Q: The target is an RT0821/Lpp0805 family surface protein from Aeromonas, possibly one domain of it: MMRTLIPLLALWLAACANQNQPPLYQEMNEADVRLANQTLQQALQERSKGETLTWSNVENRHFGSITPLRTFRQQSGLYCRDYREDLYIGTRHQTWQDTACRHHSGRWLPLRG

The starting antibody Fv, numbered sequentially along its heavy (H:) and light (L:) chains, is: VH: EVQLVESGGGLVQPGGSLRLSCAASGFTLSNYDMNWVRQAPGKGLEWVSYIMSISGLKYYADSVKGRFTISRDNAKNSLYLQMNSLRAEDTAVYYCARDGPLVPYSPHFFALDYWGQGTLVTVSS VL: DIVMTQSPLSLPVTPGEPASISCRSSQSLNFFNRYTFLDWYLQKPGQSPQLLIYLASNRASGVPDRFSGSGSGTDFTLKISRVEAEDVGVYYCMQSLKRPTFGQGTRLEIK

Backbone model:
């Protein structure tokens, strides 16, 4: 069955990538981290659901993005937003979701990290 | 090496004005939330004002709201506090202080990790 | 505003002995179950304040192991396991869950 070789190889590569990859955020330097934080704050403050904001580090060509998802209010009145974060380092890419809630100072604080 | 140096303090009459400066070195000031904190002679610490790095939102203690204005000049890497309608109760050493760095997954939020040496403001006739 | 109450206000200690400082807040300082917005500062004589502990229990860079912070909600403690002469000064707790407010300070002195 010649048709199944490509699907099996692709599935095997995806499984190996998931098992063998450490979190890409561990490879971020201080400048990457600062850009990502700034982008998170701006996206959650200003962007609508689905409106992606990107950052790029010209020194090392790392880049990433924040995409706001649903916005909701806690019973206490605090605003929270779900969001998707994407990180690109070289040819590798990772994505994850988190929730951030707005602190009294106006900062959005991730709840899961 | 991170440093913060306040200047602009001095003797001023009630109702007068002063502008405090805080020169930052060893880091880019606009990447950090910045604070003014004061200490009256022989007294404890009192938070005065805060400016958010990203949005530029400004916050003030009730005791100074409407009279003090926090600002920054990114080109000079400097923080300012414009103090108007000064009162005797405003007599204090004024410190600028940096909130901890904005890093993903870091618990350093809202910690005043670096402080300047302070500048004395005396409000008296 | 959130009121921060420290005790004791004056703490004479013998070098080499432990010391403990209490800080209580008028409302919980927990932000969900992820952050506890309580910091500790030391102001040595003639110096500006320095950060000791952030988020209730984390030592700031360069702070010796003899300092430890604990607590959550409304009750917090700073402990010094073995007081040294360089530890003299005024200790402040601060909350930043809302507009920052400090405790009154605890003066630690060698007796």
């Amino acid at each position: 069955m010649m048709r199944t070789l490509i699907p099996l190889l692709a599935l095997w590569l995806a499984a190996c990538a998931n098992q063998n990859q450490p979190p890409l955020y561990q490879e971020m330097n201080e400048a990457d981290v600062r850009l990502a934080n700034q982008t998170l704050q701006q996206a959650l403050q200003e962007r609508s659901k689905g409106e992606t904001l990107t950052w790029s580090n010209v020194e090392n060509r790392h880049f990433g993005s924040i995409t706001p998802l649903r916005t909701f209010r806690q019973q206490s009145g605090l605003y929270c937003r779900d969001y998707r974060e994407d990180l690109y380092i070289g040819t590798r890419h990772q994505t994850w979701q988190d929730t951030a809630c707005r602190h009294h100072s106006g900062r959005w604080l991730p709840l899961r990290g | 090496e991170v440093q913060l140096v306040e200047s602009g303090g001095g003797l001023v009459q009630p109702g007068g004005s002063l502008r405090l400066s805080c020169a930052a070195s060893g880091f880019t000031l606009s990447n950090y939330d910045m604070n003014w904190v004061r200490q009256a002679p022989g007294k404890g610490l009192e938070w005065v004002s805060y400016i958010m790095s990203i949005s530029g939102l400004k916050y003030y203690a009730d005791s100074v709201k409407g009279r003090f204005t926090i600002s920054r000049d990114n080109a000079k890497n400097s923080l300012y506090l414009q103090m108007n309608s000064l009162r005797a109760e405003d007599t204090a050493v004024y410190y600028c202080a940096r909130d901890g760095p904005l890093v993903p997954y870091s618990p350093h939020f809202f910690a005043l990790d670096y402080w300047g040496q302070g500048t004395l403001v005396t409000v008296s006739s | 505003d959130i009121v921060m109450t420290q005790s004791p206000l004056s703490l004479p200690v013998t070098p080499g002995e432990p010391a403990s400082i209490s800080c209580r807040s008028s409302q919980s300082l927990n932000f969900f179950n992820r952050y506890t917005f309580l910091d500790w500062y030391l102001q040595k004589p003639g110096q500006s304040p320095q950060l000791l502990i952030y988020l209730a229990s984390n030592r700031a860079s360069g702070v010796p192991d003899r300092f430890s912070g604990s607590g959550s909600g409304t009750d917090f403690t700073l402990k010094i396991s073995r007081v040294e002469a360089e530890d003299v000064g005024v200790y402040y707790c601060m909350q930043s869950l809302k507009r920052p407010t400090f405790g009154q300070g605890t003066r630690l002195e060698i007796k």

A: Every structure and binding effect described here is computed, not measured.

Q: What do H:P104V in CDR-H3 and L:Y35R in CDR-L1 do in the first trial?

A: The modelled interaction gets much weaker. H:P104 only grazed target V33, while L:Y35 lay against L109 and P110 and hydrogen-bonded to the P110 backbone. The variant cannot be placed reliably, so its contacts are unknown, though arginine seems a poor match for that nonpolar patch.

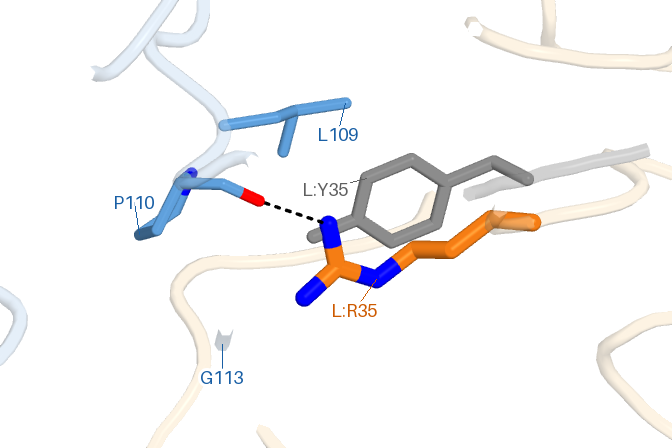
L:Y35R near target L109, P110 and G113, with the old side chain gray, the new one orange and target residues blue. Here and below, any dashes link polar atoms that lie close in one sampled model; the text counts only contacts that most of the models share.

Q: What about L:F31Y with L:R34K, both in CDR-L1?

A: Computed binding drops sharply. L:F31 sat among target L78, C101, H103 and L109. Tyrosine trades the C101 packing for a backbone hydrogen bond, while L:K34 touches L111 as arginine did. Burying a hydroxyl may cost more than its bond returns, but the swaps are not separated.

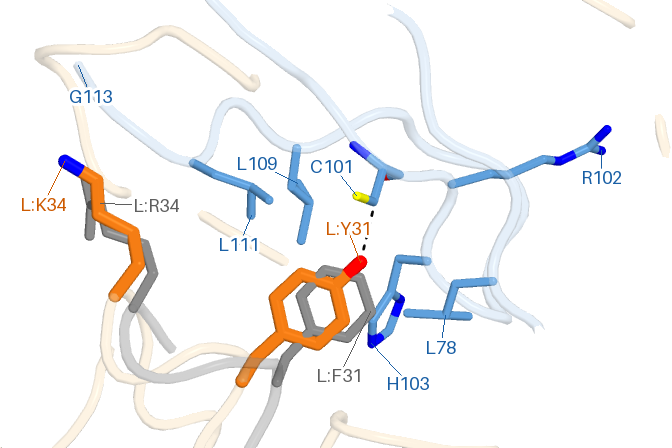
L:F31Y and L:R34K beside target L78, C101, H103, L109 and L111.

Q: And H:Y105F in CDR-H3, with L:Y35W and, in CDR-L3, L:L97I?

A: The calculation disfavors them. H:F105 keeps target Y25 but exchanges W96 for M28. L:W35 retains the hydrogen bond to P110 without packing against it, and L:I97 adds a backbone bond to H104. These mixed changes leave the cause unclear.

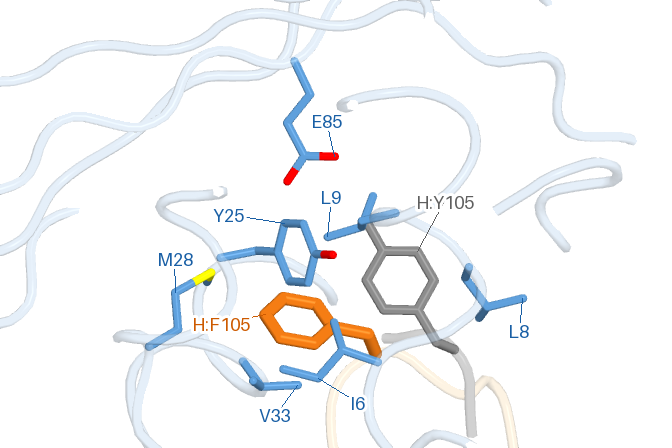
H:Y105F near target Y25, M28, V33 and E85.

Q: How do H:F110I in CDR-H3 and L:F32Y in CDR-L1 fare?

A: This pair is predicted to bind more weakly. H:F110 covered target H103, S105 and R107, whereas the smaller isoleucine reaches only R107. Hydrogen bonds from H:N31 and H:Y59 also vanish. L:Y32 keeps its packing and adds a bond to S76, apparently too little compensation.

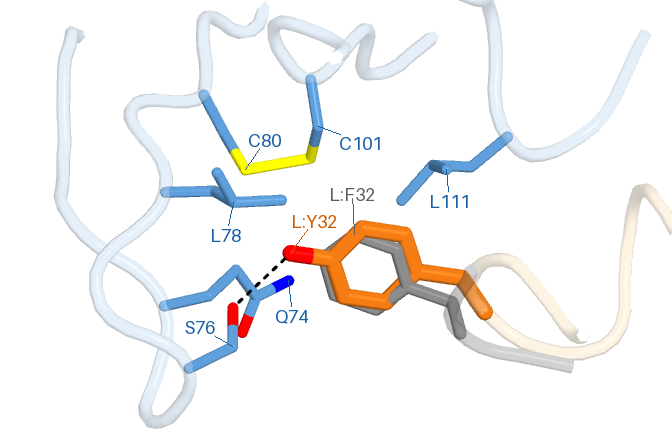
L:F32Y among target Q74, S76, L78, C101 and L111.

Q: What happens with H:P101F, H:P104Y and H:Y105K, all in CDR-H3?

A: Computed binding goes up, and all three enter the working design. The prolines offered little contact. Now H:F101 lies against target Q41, R107 and L109, while H:Y104 nestles among M28, V33, A36 and N37 and hydrogen-bonds to E85. H:K105 keeps Y25 and gives up W96 but forms a salt bridge with E85. Filling vacant surface and pairing that acid probably both help, though no swap earns the credit alone.

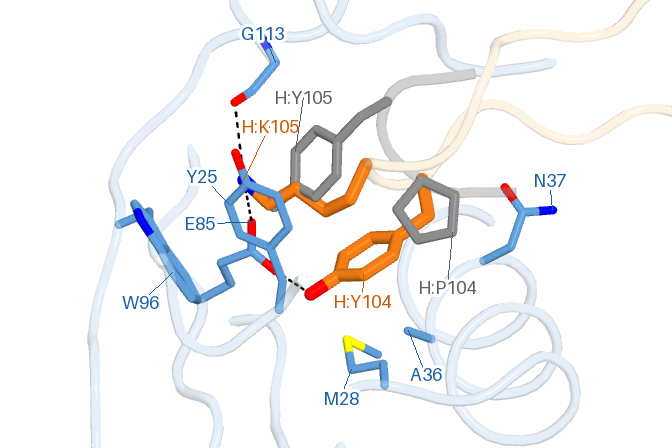
H:Y105K and H:P104Y with target Y25, M28, A36, N37, E85 and W96.

Q: Next, what of L:F31M, L:Y35A and L:L97H?

A: They are far inferior by the score. L:M31 holds target L78 and H103 but loses C101 and L109, and L:A35 is too short for any lasting contact. L:H97 preserves the backbone bond to H103. Removing two rings from around L109 is the likely cost.

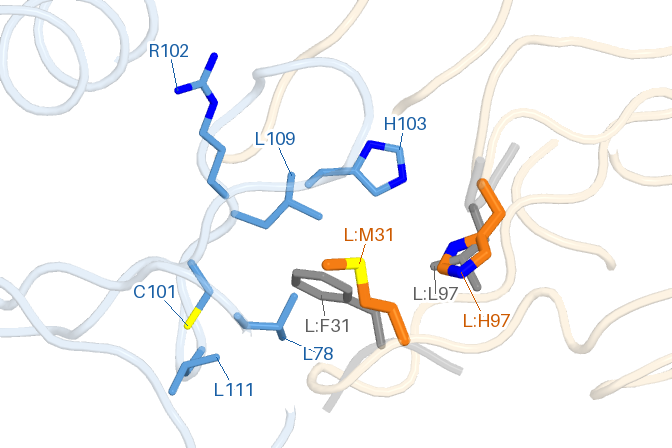
L:F31M and L:L97H near target L78, C101, H103 and L109.

Q: What comes of H:P107S in CDR-H3 with L:F32V?

A: The modelled interaction gets stronger, so both are kept. H:S107 merely brushes target V33, where proline made no stable contact. L:V32 retains C101 and L111 while releasing Q74 and L78, and nearby L:R34 gains a hydrogen bond to the R112 backbone. The loops may settle differently, but with some CDR-H3 backbone bonds lost, the contacts do not fully explain the gain.

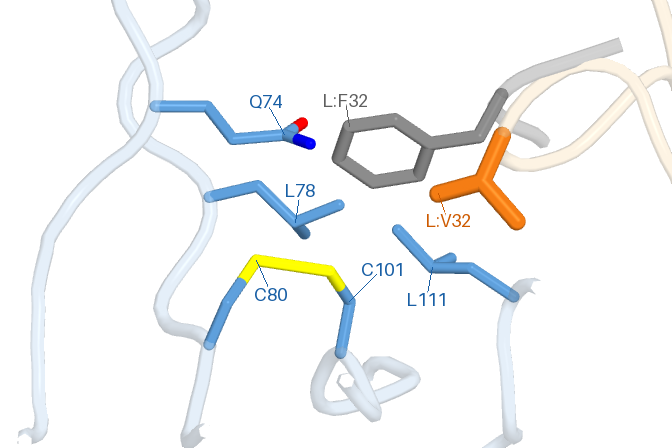
L:F32V beside target Q74, L78, C101 and L111.

Q: How does H:I54L in CDR-H2 do alongside L:Y35W?

A: Computed binding goes down. Leucine meets the same target helix residues, Q41 and Q42, as isoleucine. Tryptophan keeps L109 and the P110 hydrogen bond and adds packing on P110, but L:R34 loses its bond to R112. The larger ring may disturb its neighbor.

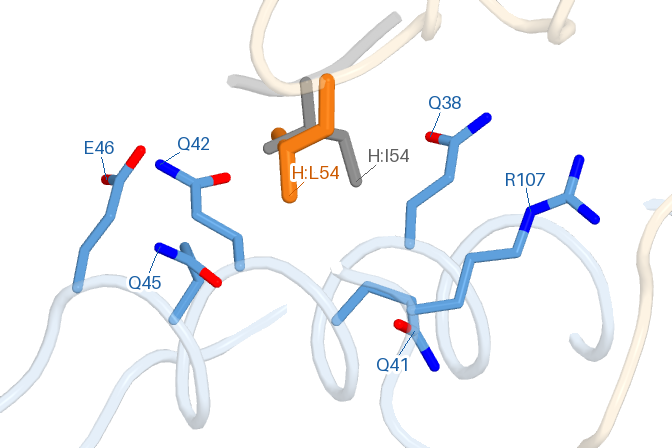
H:I54L near target Q38, Q41, Q42 and Q45.

Q: And H:S55G in CDR-H2 with H:V103I in CDR-H3?

A: The calculation favors this pair, which joins the working design. H:G55 lightly touches target E46, where serine had no consistent contact. H:I103 stays on L109 but lacks valine's backbone bond to N37. Meanwhile H:I54 extends to Q45 and H:F101 packs against N37. Glycine's flexibility may let CDR-H2 approach the helix, although either swap could be responsible.

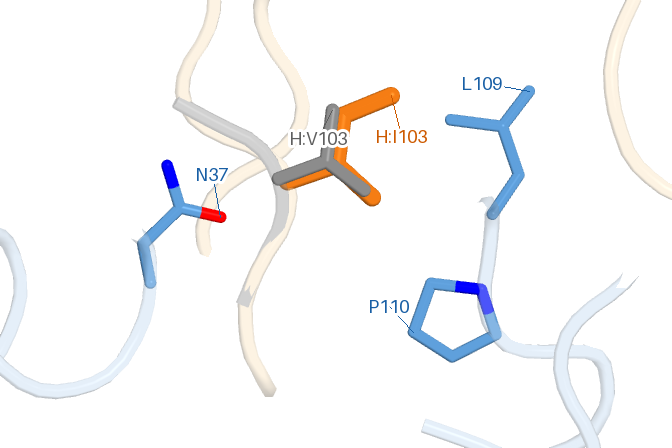
H:V103I with target N37, L109 and P110.

Q: What follows from H:D99E and H:F101Y in CDR-H3, plus L:R99P in CDR-L3?

A: Weaker binding is predicted. H:E99 loses aspartate's marginal contact with target R107. H:Y101 hydrogen-bonds to Q41 through its side chain but drops the backbone bond to N37, and L:P99 rests against H104. Since H:L102 leaves R34 and H:I103 leaves L109, the new contacts may come at the expense of CDR-H3's fit.

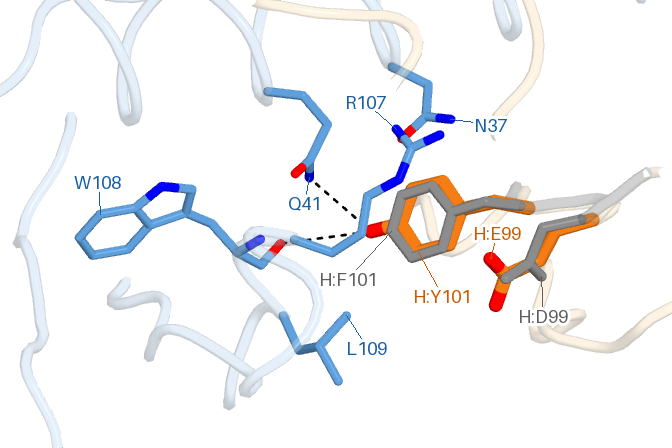
H:F101Y and H:D99E near target N37, Q41, R107 and L109.

Q: What about H:K105Y with L:F37T in CDR-L1?

A: The result is inferior by the score. Tyrosine still touches target Y25 and G113 but has no charge to pair with E85. L:F37 covered H103 and L109, while the small threonine scarcely reaches H103. Either loss could matter.

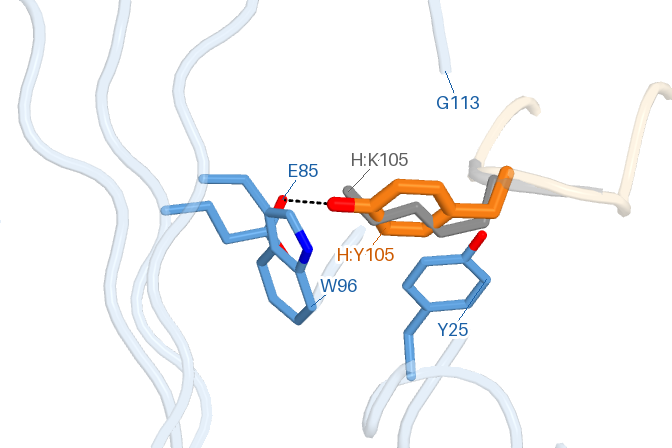
H:K105Y beside target Y25, E85, W96 and G113.

Q: How does H:I54L fare when paired with L:V32I?

A: Computed binding is about the same, and the working design stands. H:L54 keeps target Q41, Q42 and Q45 but loses E46, while L:I32 adds L109 to C101 and L111. Both sites appear to tolerate similar aliphatic groups, which casts suspicion on L:Y35W in the earlier pairing.

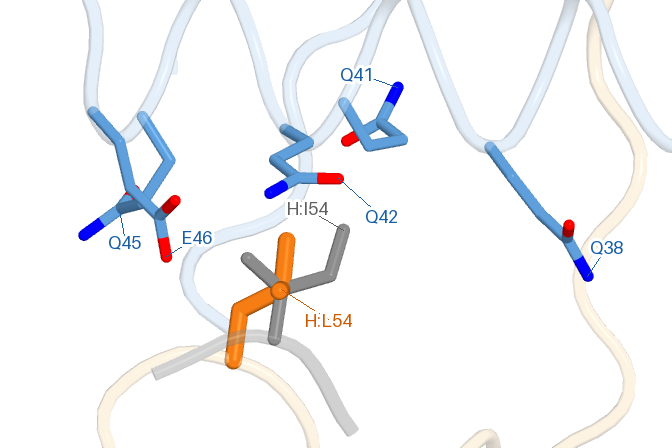
H:I54L along target Q41, Q42, Q45 and E46.

Q: What do H:Y104V and L:Y35H do?

A: The calculation strongly disfavors them. Of tyrosine's broad target site, H:V104 reaches only V33. The hydrogen bond to E85 goes, as does the neighboring H:K105 salt bridge. L:H35 stays against L109 but loses the P110 bond. Both tyrosines seem to supply reach and hydrogen bonding that shorter residues miss.

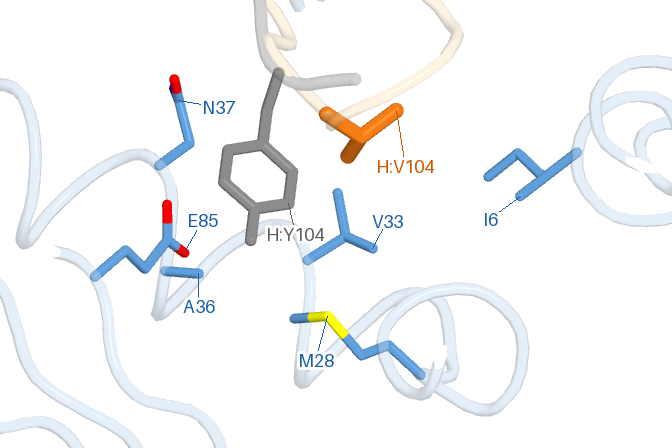
H:Y104V among target M28, V33, A36, N37 and E85.

Q: And H:S107Q with L:R34K?

A: The modelled interaction is essentially unchanged, and neither is adopted. Glutamine skims target V33 as serine did. Lysine preserves arginine's hydrogen bonds to the L111 and R112 backbones, losing only the R112 packing. That tolerance suggests L:F31Y was the costlier swap earlier, albeit in a different working design.

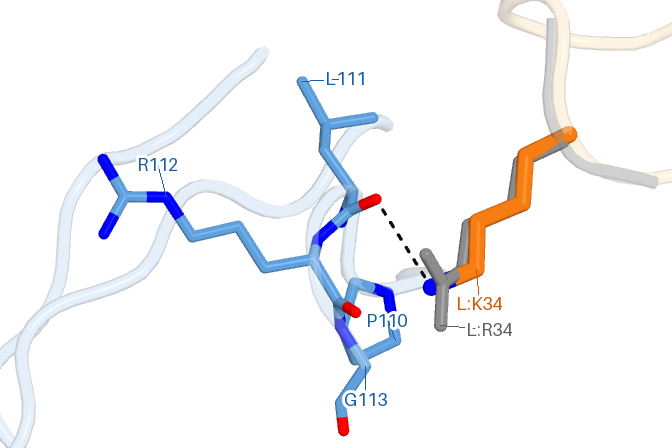
L:R34K near target P110, L111, R112 and G113.

Q: What is the effect of H:Y104Q, H:K105R and L:L97M?

A: Computed binding falls. H:Q104 retains only target V33. H:R105 touches Y25 and G113 but, despite its charge, does not bridge to E85. L:M97 keeps the backbone bond to H103. The salt bridge has now vanished with both replacements of H:Y104, so the ring may help position its neighbor.

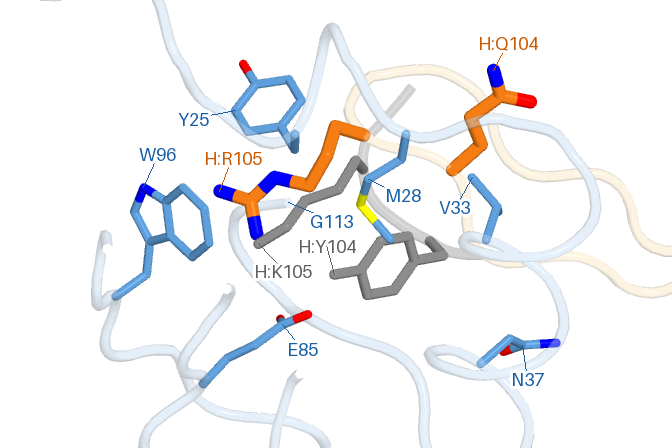
H:K105R and H:Y104Q with target Y25, M28, V33, N37 and E85.

Q: What about H:F101N, L:F37Y and L:L97T?

A: This variant is predicted to bind far more weakly. Phenylalanine spanned target N37, Q41, R107 and L109, whereas H:N101 only brushes R34, N37 and R107. L:Y37 keeps L109 but loses H103, and L:T97 maintains its backbone bond. Losing the large nonpolar ring at H:101 probably contributes, though it is not isolated.

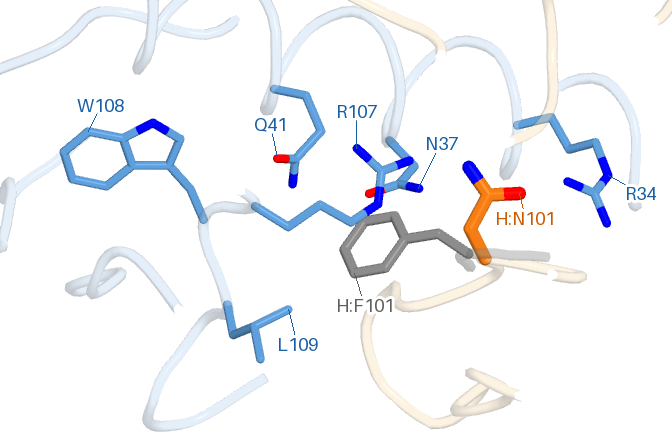
H:F101N near target R34, N37, Q41, R107 and L109.

Q: Which design comes out best overall?

A: The one carrying H:S55G, H:P101F, H:V103I, H:P104Y, H:Y105K, H:P107S and L:F32V. It has a confidently modelled interface and is predicted to bind far more tightly than the start.

Its sequence is: VH: EVQLVESGGGLVQPGGSLRLSCAASGFTLSNYDMNWVRQAPGKGLEWVSYIMSIGGLKYYADSVKGRFTISRDNAKNSLYLQMNSLRAEDTAVYYCARDGFLIYKSSHFFALDYWGQGTLVTVSS VL: DIVMTQSPLSLPVTPGEPASISCRSSQSLNFVNRYTFLDWYLQKPGQSPQLLIYLASNRASGVPDRFSGSGSGTDFTLKISRVEAEDVGVYYCMQSLKRPTFGQGTRLEIK

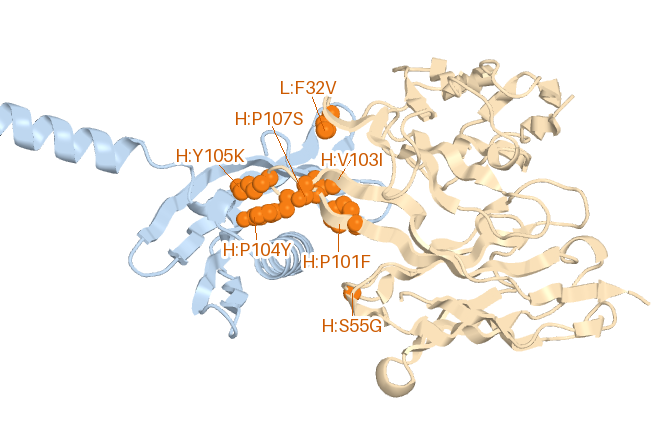
The final complex, with the target pale blue, the binder pale orange and side chains that differ from the start as orange spheres.

Q: What does this target want from a binder?

A: The predictions favor aromatic rings in CDR-H3: H:F101 between the target's N37–Q41 helix and R107 and L109, H:Y104 against M28 through N37, and H:F110 over H103. Charges pair at H:K105 with E85, which also accepts a hydrogen bond from H:Y104, and at H:D33 with R107.

On the light chain, they favor L:F31 and L:F37 around target H103 and L109, and L:Y35 bonding to the P110 backbone. Aliphatic side chains suit L:32 and H:54, and either arginine or lysine serves at L:34. L:97 binds H103 through its backbone, so its side chain preference remains unclear.

Because the swaps came in groups, these preferences are inferences. The calculations argue against shrinking the key rings, replacing L:Y35, giving up the E85 pairing, or adding hydroxyls to well-packed phenylalanines merely to gain a hydrogen bond.